# A Nanobody Against a STAS/SEC14 Domain

Let's begin with the surface our binder covered: a strand rich in phenylalanine, a neighbouring helix, and a scattering of acidic side chains. It belongs to a STAS/SEC14 domain-containing protein from *Gillisia*.

Here is the target: MIEKITEFYRMEFYDSYVIIEANANIVVNSAIAEKTIQTILDQFNGKKFVLISNRTSNYTLKLDAYSPGILKKVKGIAIVSKNEEVRKNAILEQEKFDSSFAFFENLDDAKHWAENFFVSY

And the starting nanobody: QVQLQESGGGLVQPGSSLRLSCAASGFRLSKYNMHWVRQAPGKGPEWVSSISGFTDKTNYATSVKGRFSISRDNPSKTLYLQMNSLRPEDSAVYYCAADIYFGFEPKLDLFVYRGQGTQVTVSS

Predicted structure:
């Protein structure tokens, strides 16, 4: 596991997935999302991966953050939260993402999903 | 506009079979977990069966395992529940539902979409 901390996110990198946690009180738009995804792409160096967004802080995600061009290597997204508004917004986010999209209420379930995502395929 | 429309309910005798259908429109069926839930008069909703999005893995409540079979036809956007060896305690309104929740156990309060239901009555 490799940790990276940026202005906007804390990131934990595993072999085939990354866990990201946005800092409190930021607004994630397309520009922030592109910078974040590029940092992640550089770490995976062409490998396919899944992304776990652990939504532990209060922040705003704009739907323009989902750009098809930069998400090609992201083979799945999981959203982790116990917050109802986060879950309702995740439904809108899911409509913007063409691959596997999952919601979980705890991080351990999302990690299990990610660890098994590429197995037997 | 999202719609889920159940059909195939009716009045049958114990031991009979029924096949319920759920026609979906307005969303990509293959991306969602699909569920059957039933509610008998005076009781809370009871989860019956699920089929996972993307993988089509199936799960059943212990009360129906071995008698009921869930399936999905993604091209026709139709979810099915085959109910065999029906018992009086299977009597309920059956409705289909969709979510994006992939946790270990189904959570009925997390459904994204829900149909209006079809009545199944099993009685002599």
């Amino acid at each position: 596991m490799i940790e990276k901390i940026t202005e906007f996110y804390r990131m934990e990198f595993y072999d085939s997935y990354v866990i990201i946690e946005a800092n409190a009180n930021i607004v994630v738009n397309s520009a922030i999302a592109e910078k974040t995804i590029q940092t992640i792409l550089d770490q995976f160096n062409g490998k396919k991966f899944v992304l776990i967004s652990n939504r532990t802080s209060n922040y705003t995600l704009k739907l323009d953050a989902y750009s098809p061009g930069i998400l090609k290597k992201v083979k799945g997204i999981a959203i982790v939260s116990k917050n109802e508004e986060v879950r309702k917004n995740a439904i809108l986010e899911q409509e913007k993402f063409d691959s596997s999209f999952a919601f979980f209420e705890n991080l351990d379930d999302a990690k299990h999903w990610a660890e098994n995502f590429f197995v037997s395929y | 506009q999202v719609q889920l429309q159940e059909s195939g309910g009716g009045l049958v005798q114990p031991g009979s079979s029924l096949r319920l259908s759920c026609a979906a429109s307005g969303f990509r069926l293959s991306k969602y977990n699909m569920h059957w839930v039933r509610q008998a008069p005076g009781k809370g909703p009871e989860w019956v069966s699920s089929i996972s999005g993307f993988t089509d893995k199936t799960n059943y409540a212990t009360s129906v395992k071995g008698r009921f079979s869930i399936s999905r036809d993604n091209p026709s956007k139709t979810l099915y529940l085959q109910m065999n060896s029906l018992r009086p305690e299977d009597s309920a309104v059956y409705y289909c539902a969709a979510d994006i929740y992939f946790g270990f156990e189904p959570k009925l309060d997390l459904f994204v979409y829900r149909g209006q239901g079809t009545q199944v009555t099993v009685s002599s």

Every structure and binding outcome here was computed rather than measured. Numbering runs sequentially along each chain, with no antibody scheme. Each substitution was made in the binder, on the best design so far.

## 1. Tyrosine 101 to phenylalanine

In CDR3, Tyr101 rested against the target's Phe103, Phe104 and Glu105. Following this substitution, the complex showed impaired predicted binding. The mutant could not be placed reliably, which suggested that the hydroxyl mattered.

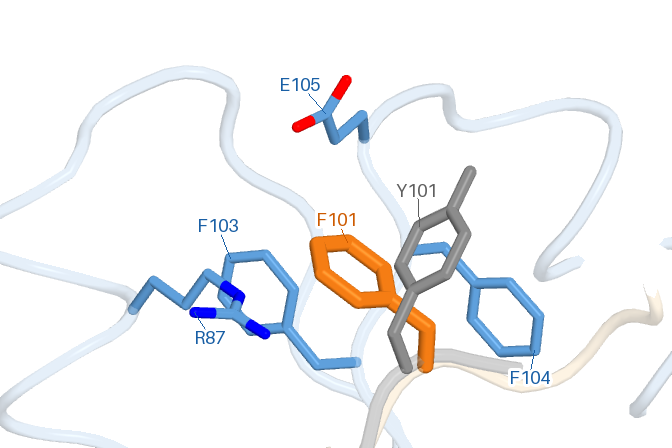
Tyrosine 101 (gray) to phenylalanine (orange), with target Arg87, Phe103, Phe104 and Glu105 in blue. Dashes in these pictures mark polar contacts in a single prediction; some don't hold up in repeat predictions, and the text doesn't count them.

## 2. Tyrosine 101 to arginine

The same ring, lying along target residues 103 to 105, gave way to a flexible cation. The binder bearing arginine was predicted to underperform the starting design. Its position was uncertain; a charge complementary to target Glu105 apparently could not replace tyrosine.

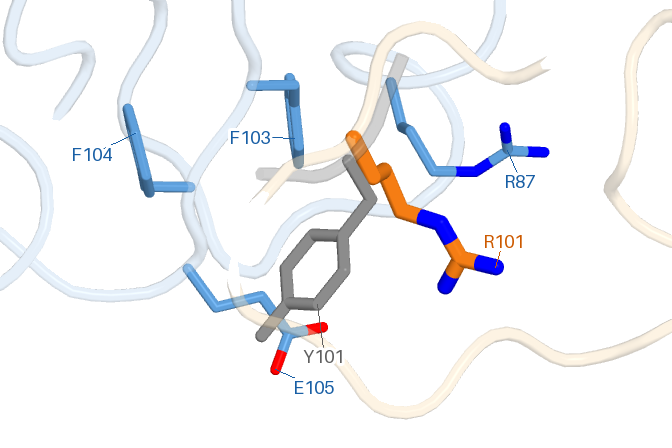
Tyrosine 101 to arginine, with target Arg87, Phe103, Phe104 and Glu105.

## 3. Tyrosine 32 to asparagine

Over in CDR1, Tyr32 hydrogen-bonded to target Gln94 and Glu95 and leaned on Gln94. Asparagine here was expected to lower affinity. No dependable arrangement emerged, perhaps because asparagine was too short to reach the helix.

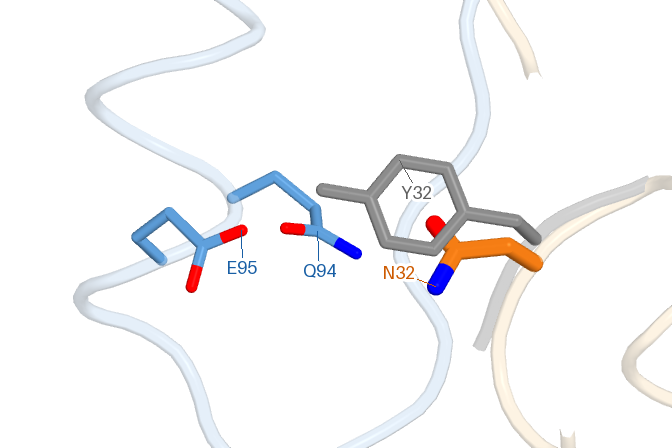
Tyrosine 32 to asparagine, overlaid on the earlier pose, with target Gln94 and Glu95.

## 4. Glycine 103 to threonine

Gly103 in CDR3 only grazed target Phe103, Phe104 and Asp109. Now, when it came to threonine, modelled binding got worse. The fit was unresolved, and a branched side chain may have crowded or strained the loop.

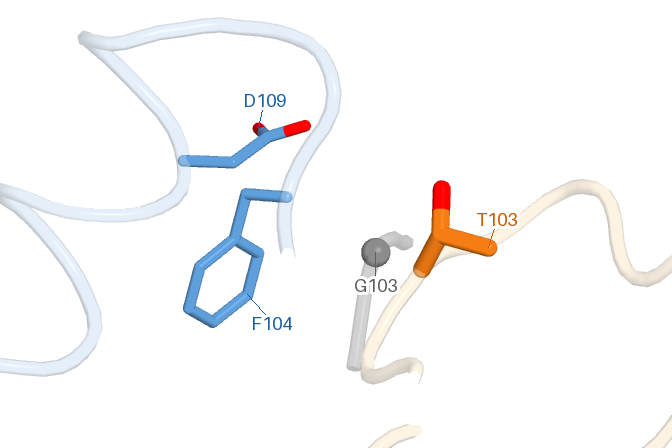
Glycine 103 to threonine, with target Phe104 and Asp109.

## 5. Arginine 28 to tyrosine

Arg28 in CDR1 just brushed target Asp98. With tyrosine in its place, predicted binding was impaired. The new contacts were unclear, but losing a positive charge near that acid was a plausible cost.

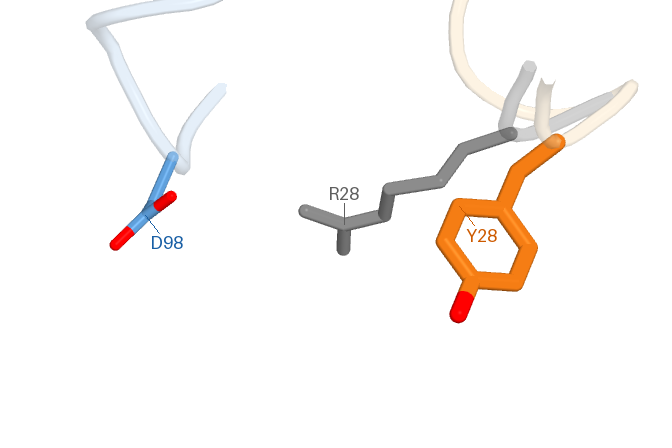
Arginine 28 to tyrosine, overlaid on the earlier pose, with target Asp98.

## 6. Isoleucine 100 to asparagine

Ile100 in CDR3 nestled among target Ala90, Ile91, Gln94, Phe101 and Phe103, pairing its backbone with that of Phe103. The asparagine mutant fell behind the starting design in the predictions. It found no convincing position, probably because an amide is costly to bury in such a greasy pocket.

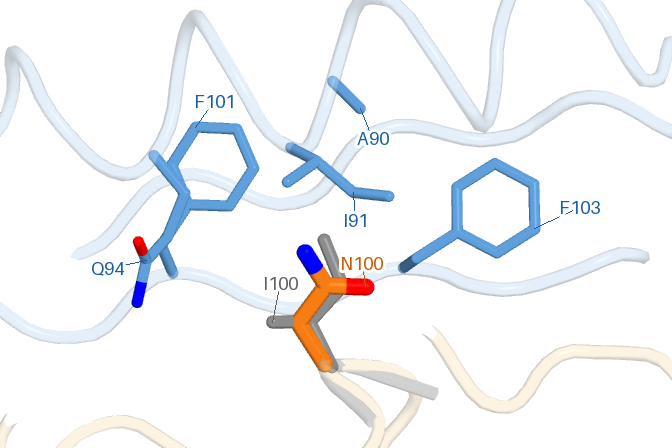
Isoleucine 100 to asparagine, overlaid on the earlier pose, with target Ala90, Ile91, Gln94, Phe101 and Phe103.

## 7. Tyrosine 101 to valine

Back to Tyr101, which lay against target Phe103, Phe104 and Glu105. Valine was expected to reduce affinity. Again the placement was doubtful. Taken together, the three replacements suggested that this site favored both the ring and its hydroxyl.

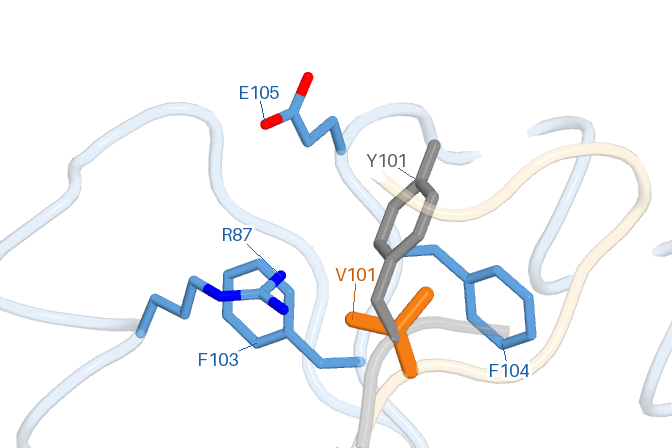
Tyrosine 101 to valine, with target Arg87, Phe103, Phe104 and Glu105.

## 8. Aspartate 109 to valine

The binder's Asp109, in CDR3, made only glancing contact with target Arg87. As for valine, computed binding got worse, so the starting design still stood. No trustworthy complex emerged; the carboxylate may have attracted that arginine or supported the loop.

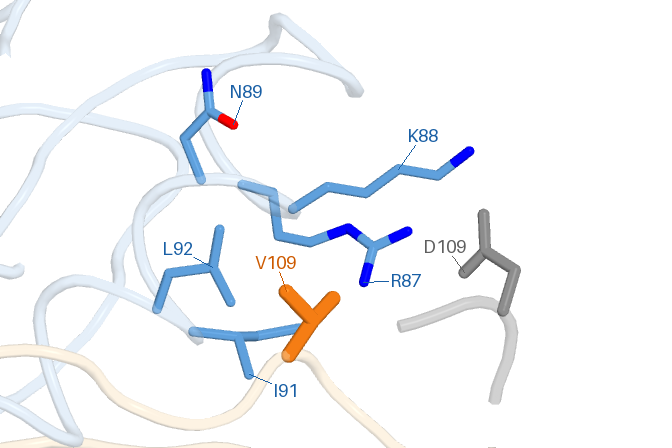
Aspartate 109 to valine, overlaid on the earlier pose, with target Arg87, Lys88, Asn89, Ile91 and Leu92.

## 9. Phenylalanine 104 to proline

The binder's Phe104, also in CDR3, scarcely reached target Asp109. Following the substitution, the complex showed greatly improved predicted binding, and proline was carried forward.

Pro104 now sat against target Asp109, although binder Tyr101 and Lys107 stopped packing against target Glu105. Proline restricts the backbone, so it may have held the loop in a shape suited to this surface.

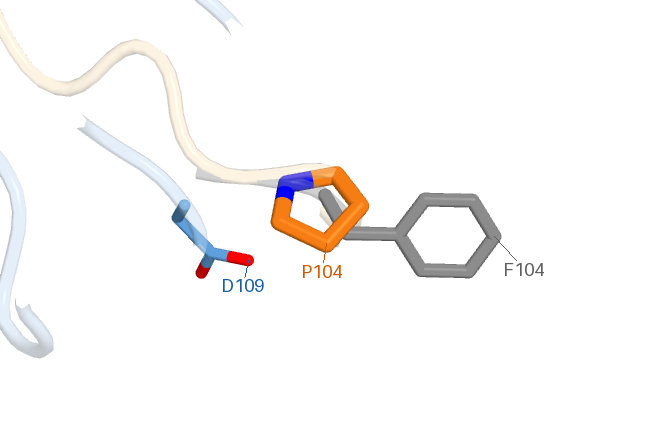
Phenylalanine 104 to proline, with target Asp109.

## 10. Tyrosine 32 to arginine

In the proline design, Tyr32 simply rested on target Gln94. The binder bearing arginine was predicted to fall far short of the best design so far. Its placement was unreliable, and nearby target Glu95 apparently offered too little to offset losing the ring.

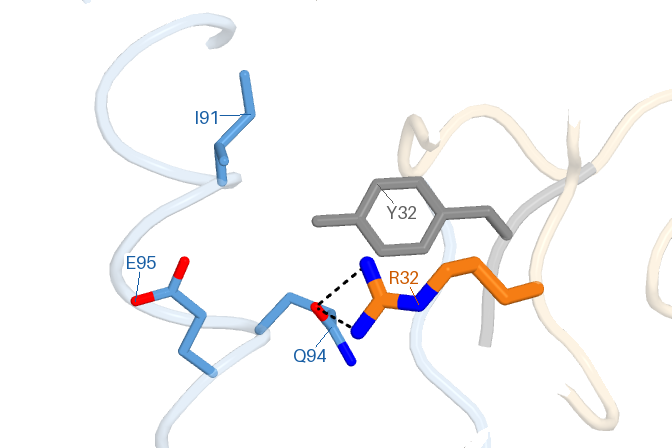
Tyrosine 32 to arginine, with target Ile91, Gln94 and Glu95.

## 11. Lysine 107 to arginine

Lys107 in CDR3 formed a salt bridge with target Glu105. Arginine here was expected to raise affinity, and it was kept alongside Pro104.

The bridge persisted, while binder Leu110 lost its backbone hydrogen bond to target Arg87. Those contacts alone did not explain the gain, though arginine's broad, flat charged group may have engaged the carboxylate better.

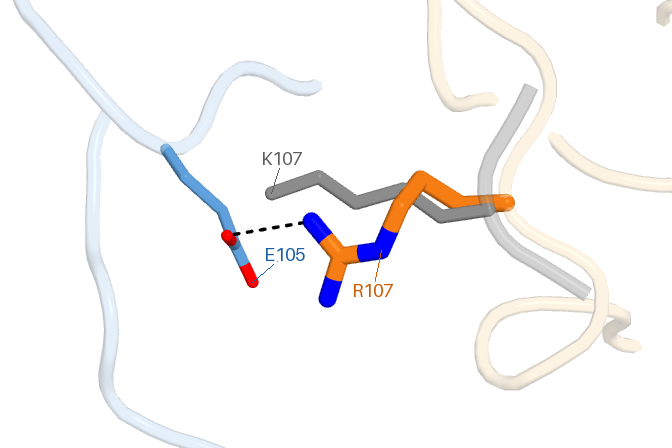
Lysine 107 to arginine, with target Glu105.

## 12. Phenylalanine 102 to leucine

Phe102 in CDR3 covered target Ala102 and Phe104 and shared a backbone hydrogen bond with target Phe103. Now, with leucine, modelled binding got much worse.

Yet all those contacts survived, and binder Tyr32 even regained its hydrogen bond to target Glu95. Presumably leucine touched the same neighbours without matching the ring's broad aromatic face.

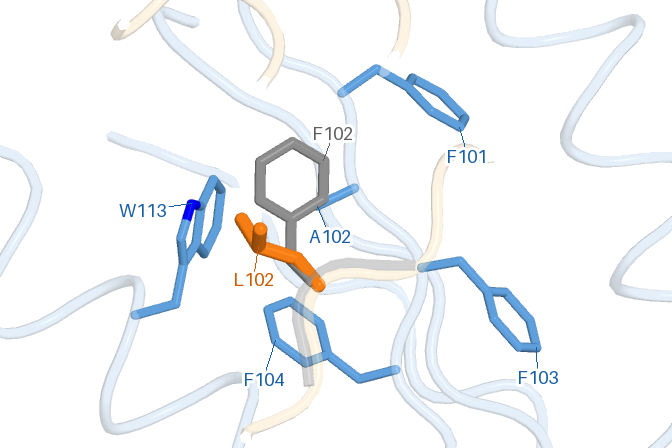
Phenylalanine 102 to leucine, with target Phe101, Ala102, Phe103, Phe104 and Trp113.

## 13. Arginine 28 to lysine

By this point, Arg28 formed a salt bridge with target Asp98. Following the switch to lysine, predicted binding was essentially unchanged, and arginine stayed.

Lysine made no lasting target contact. Recalling the tyrosine mutant, we might infer that nearby positive charge mattered more than a fixed bridge.

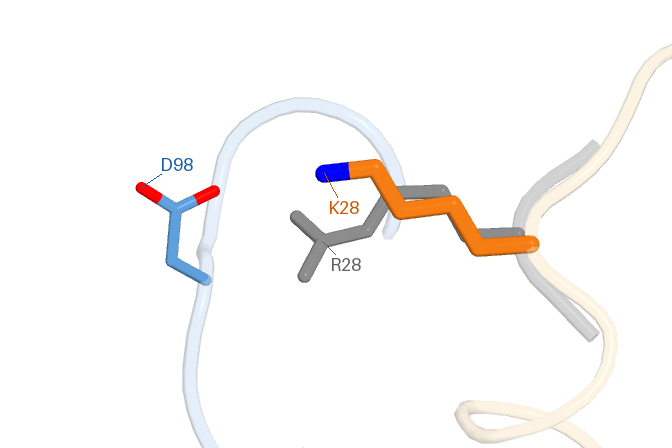
Arginine 28 to lysine, with target Asp98.

## 14. Tyrosine 32 to isoleucine

Tyr32 still leaned on target Gln94. The isoleucine mutant underperformed the best design so far by a wide predicted margin. It could not be positioned with any certainty. Polar, charged and aliphatic replacements had all lost ground, hinting that tyrosine's flat ring suited this spot.

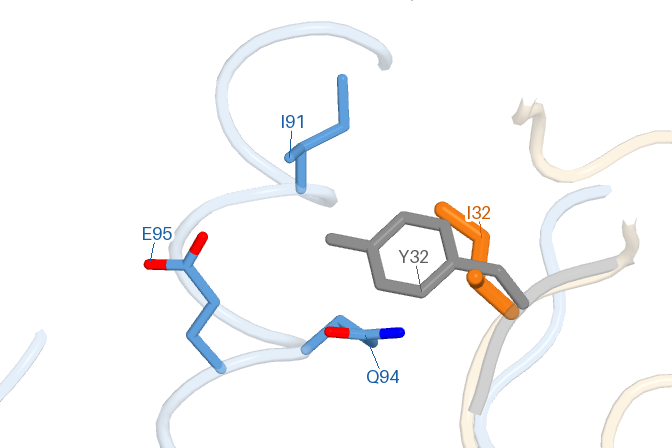
Tyrosine 32 to isoleucine, overlaid on the earlier pose, with target Ile91, Gln94 and Glu95.

## 15. Phenylalanine 54 to tyrosine

In CDR2, Phe54 lay against target Ser99 and Ser100. Tyrosine was expected to raise affinity, and it joined Pro104 and Arg107.

Tyr54 contacted target Ser100 and Phe101 and hydrogen-bonded to the Phe101 backbone. The added hydroxyl probably satisfied an exposed polar group on the strand while the ring kept packing.

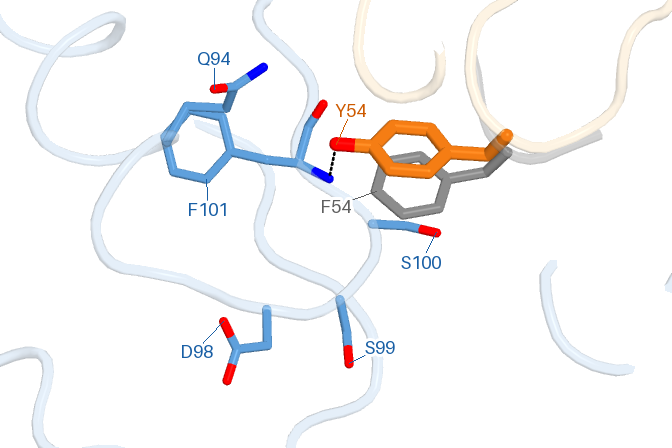
Phenylalanine 54 to tyrosine, with target Gln94, Asp98, Ser99, Ser100 and Phe101.

## 16. Phenylalanine 111 to tryptophan

Phe111 in CDR3 only skimmed target Arg87. When it came to tryptophan, predicted binding got worse, so phenylalanine stayed.

The larger ring still hardly met that arginine, and binder Tyr54 lost its packing against target Phe101. The extra bulk may have shifted how the nanobody sat.

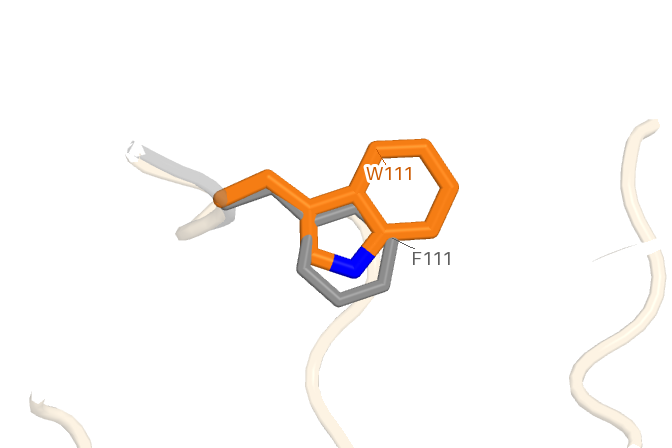
Phenylalanine 111 to tryptophan, with no target residue close enough to draw.

## What this target wants

The best design overall combined phenylalanine 104 to proline, lysine 107 to arginine and phenylalanine 54 to tyrosine. It was predicted to bind far better than the start, with a confidently modelled interface.

Here is its sequence: QVQLQESGGGLVQPGSSLRLSCAASGFRLSKYNMHWVRQAPGKGPEWVSSISGYTDKTNYATSVKGRFSISRDNPSKTLYLQMNSLRPEDSAVYYCAADIYFGPEPRLDLFVYRGQGTQVTVSS

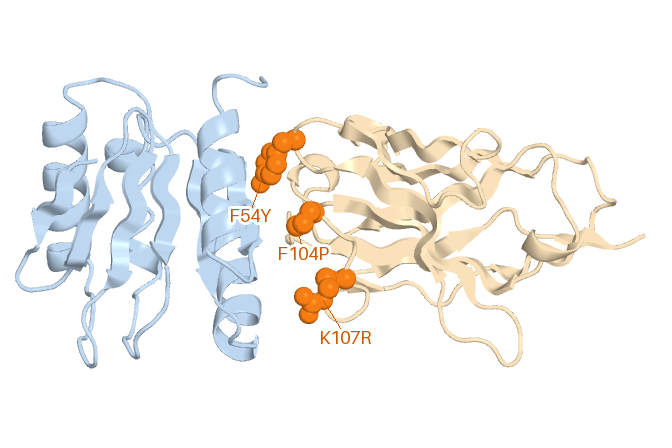
The final complex, with the target pale blue, the binder pale orange and the substituted side chains as orange spheres.

So what did the predictions favor? At the centre, binder Ile100 and Phe102 paired their backbones with target Phe103. That stretch did best with hydrophobic isoleucine at 100, tyrosine at 101, an aromatic ring at 102, glycine at 103 and proline at 104.

Around it, they favored binder Tyr32 against target Gln94, Tyr54 bonding to the target strand, and Arg107 facing target Glu105, along with a positive charge at binder position 28. Binder Lys31, Leu110 and Val112 also contacted the helix, but were never varied.

The predictions argued against putting a polar group in the hydrophobic pocket, trading interface rings for aliphatic or charged chains, replacing binder Asp109 with valine, or adding bulk at binder positions 103 and 111. Even residues that hardly met the target could be costly to change.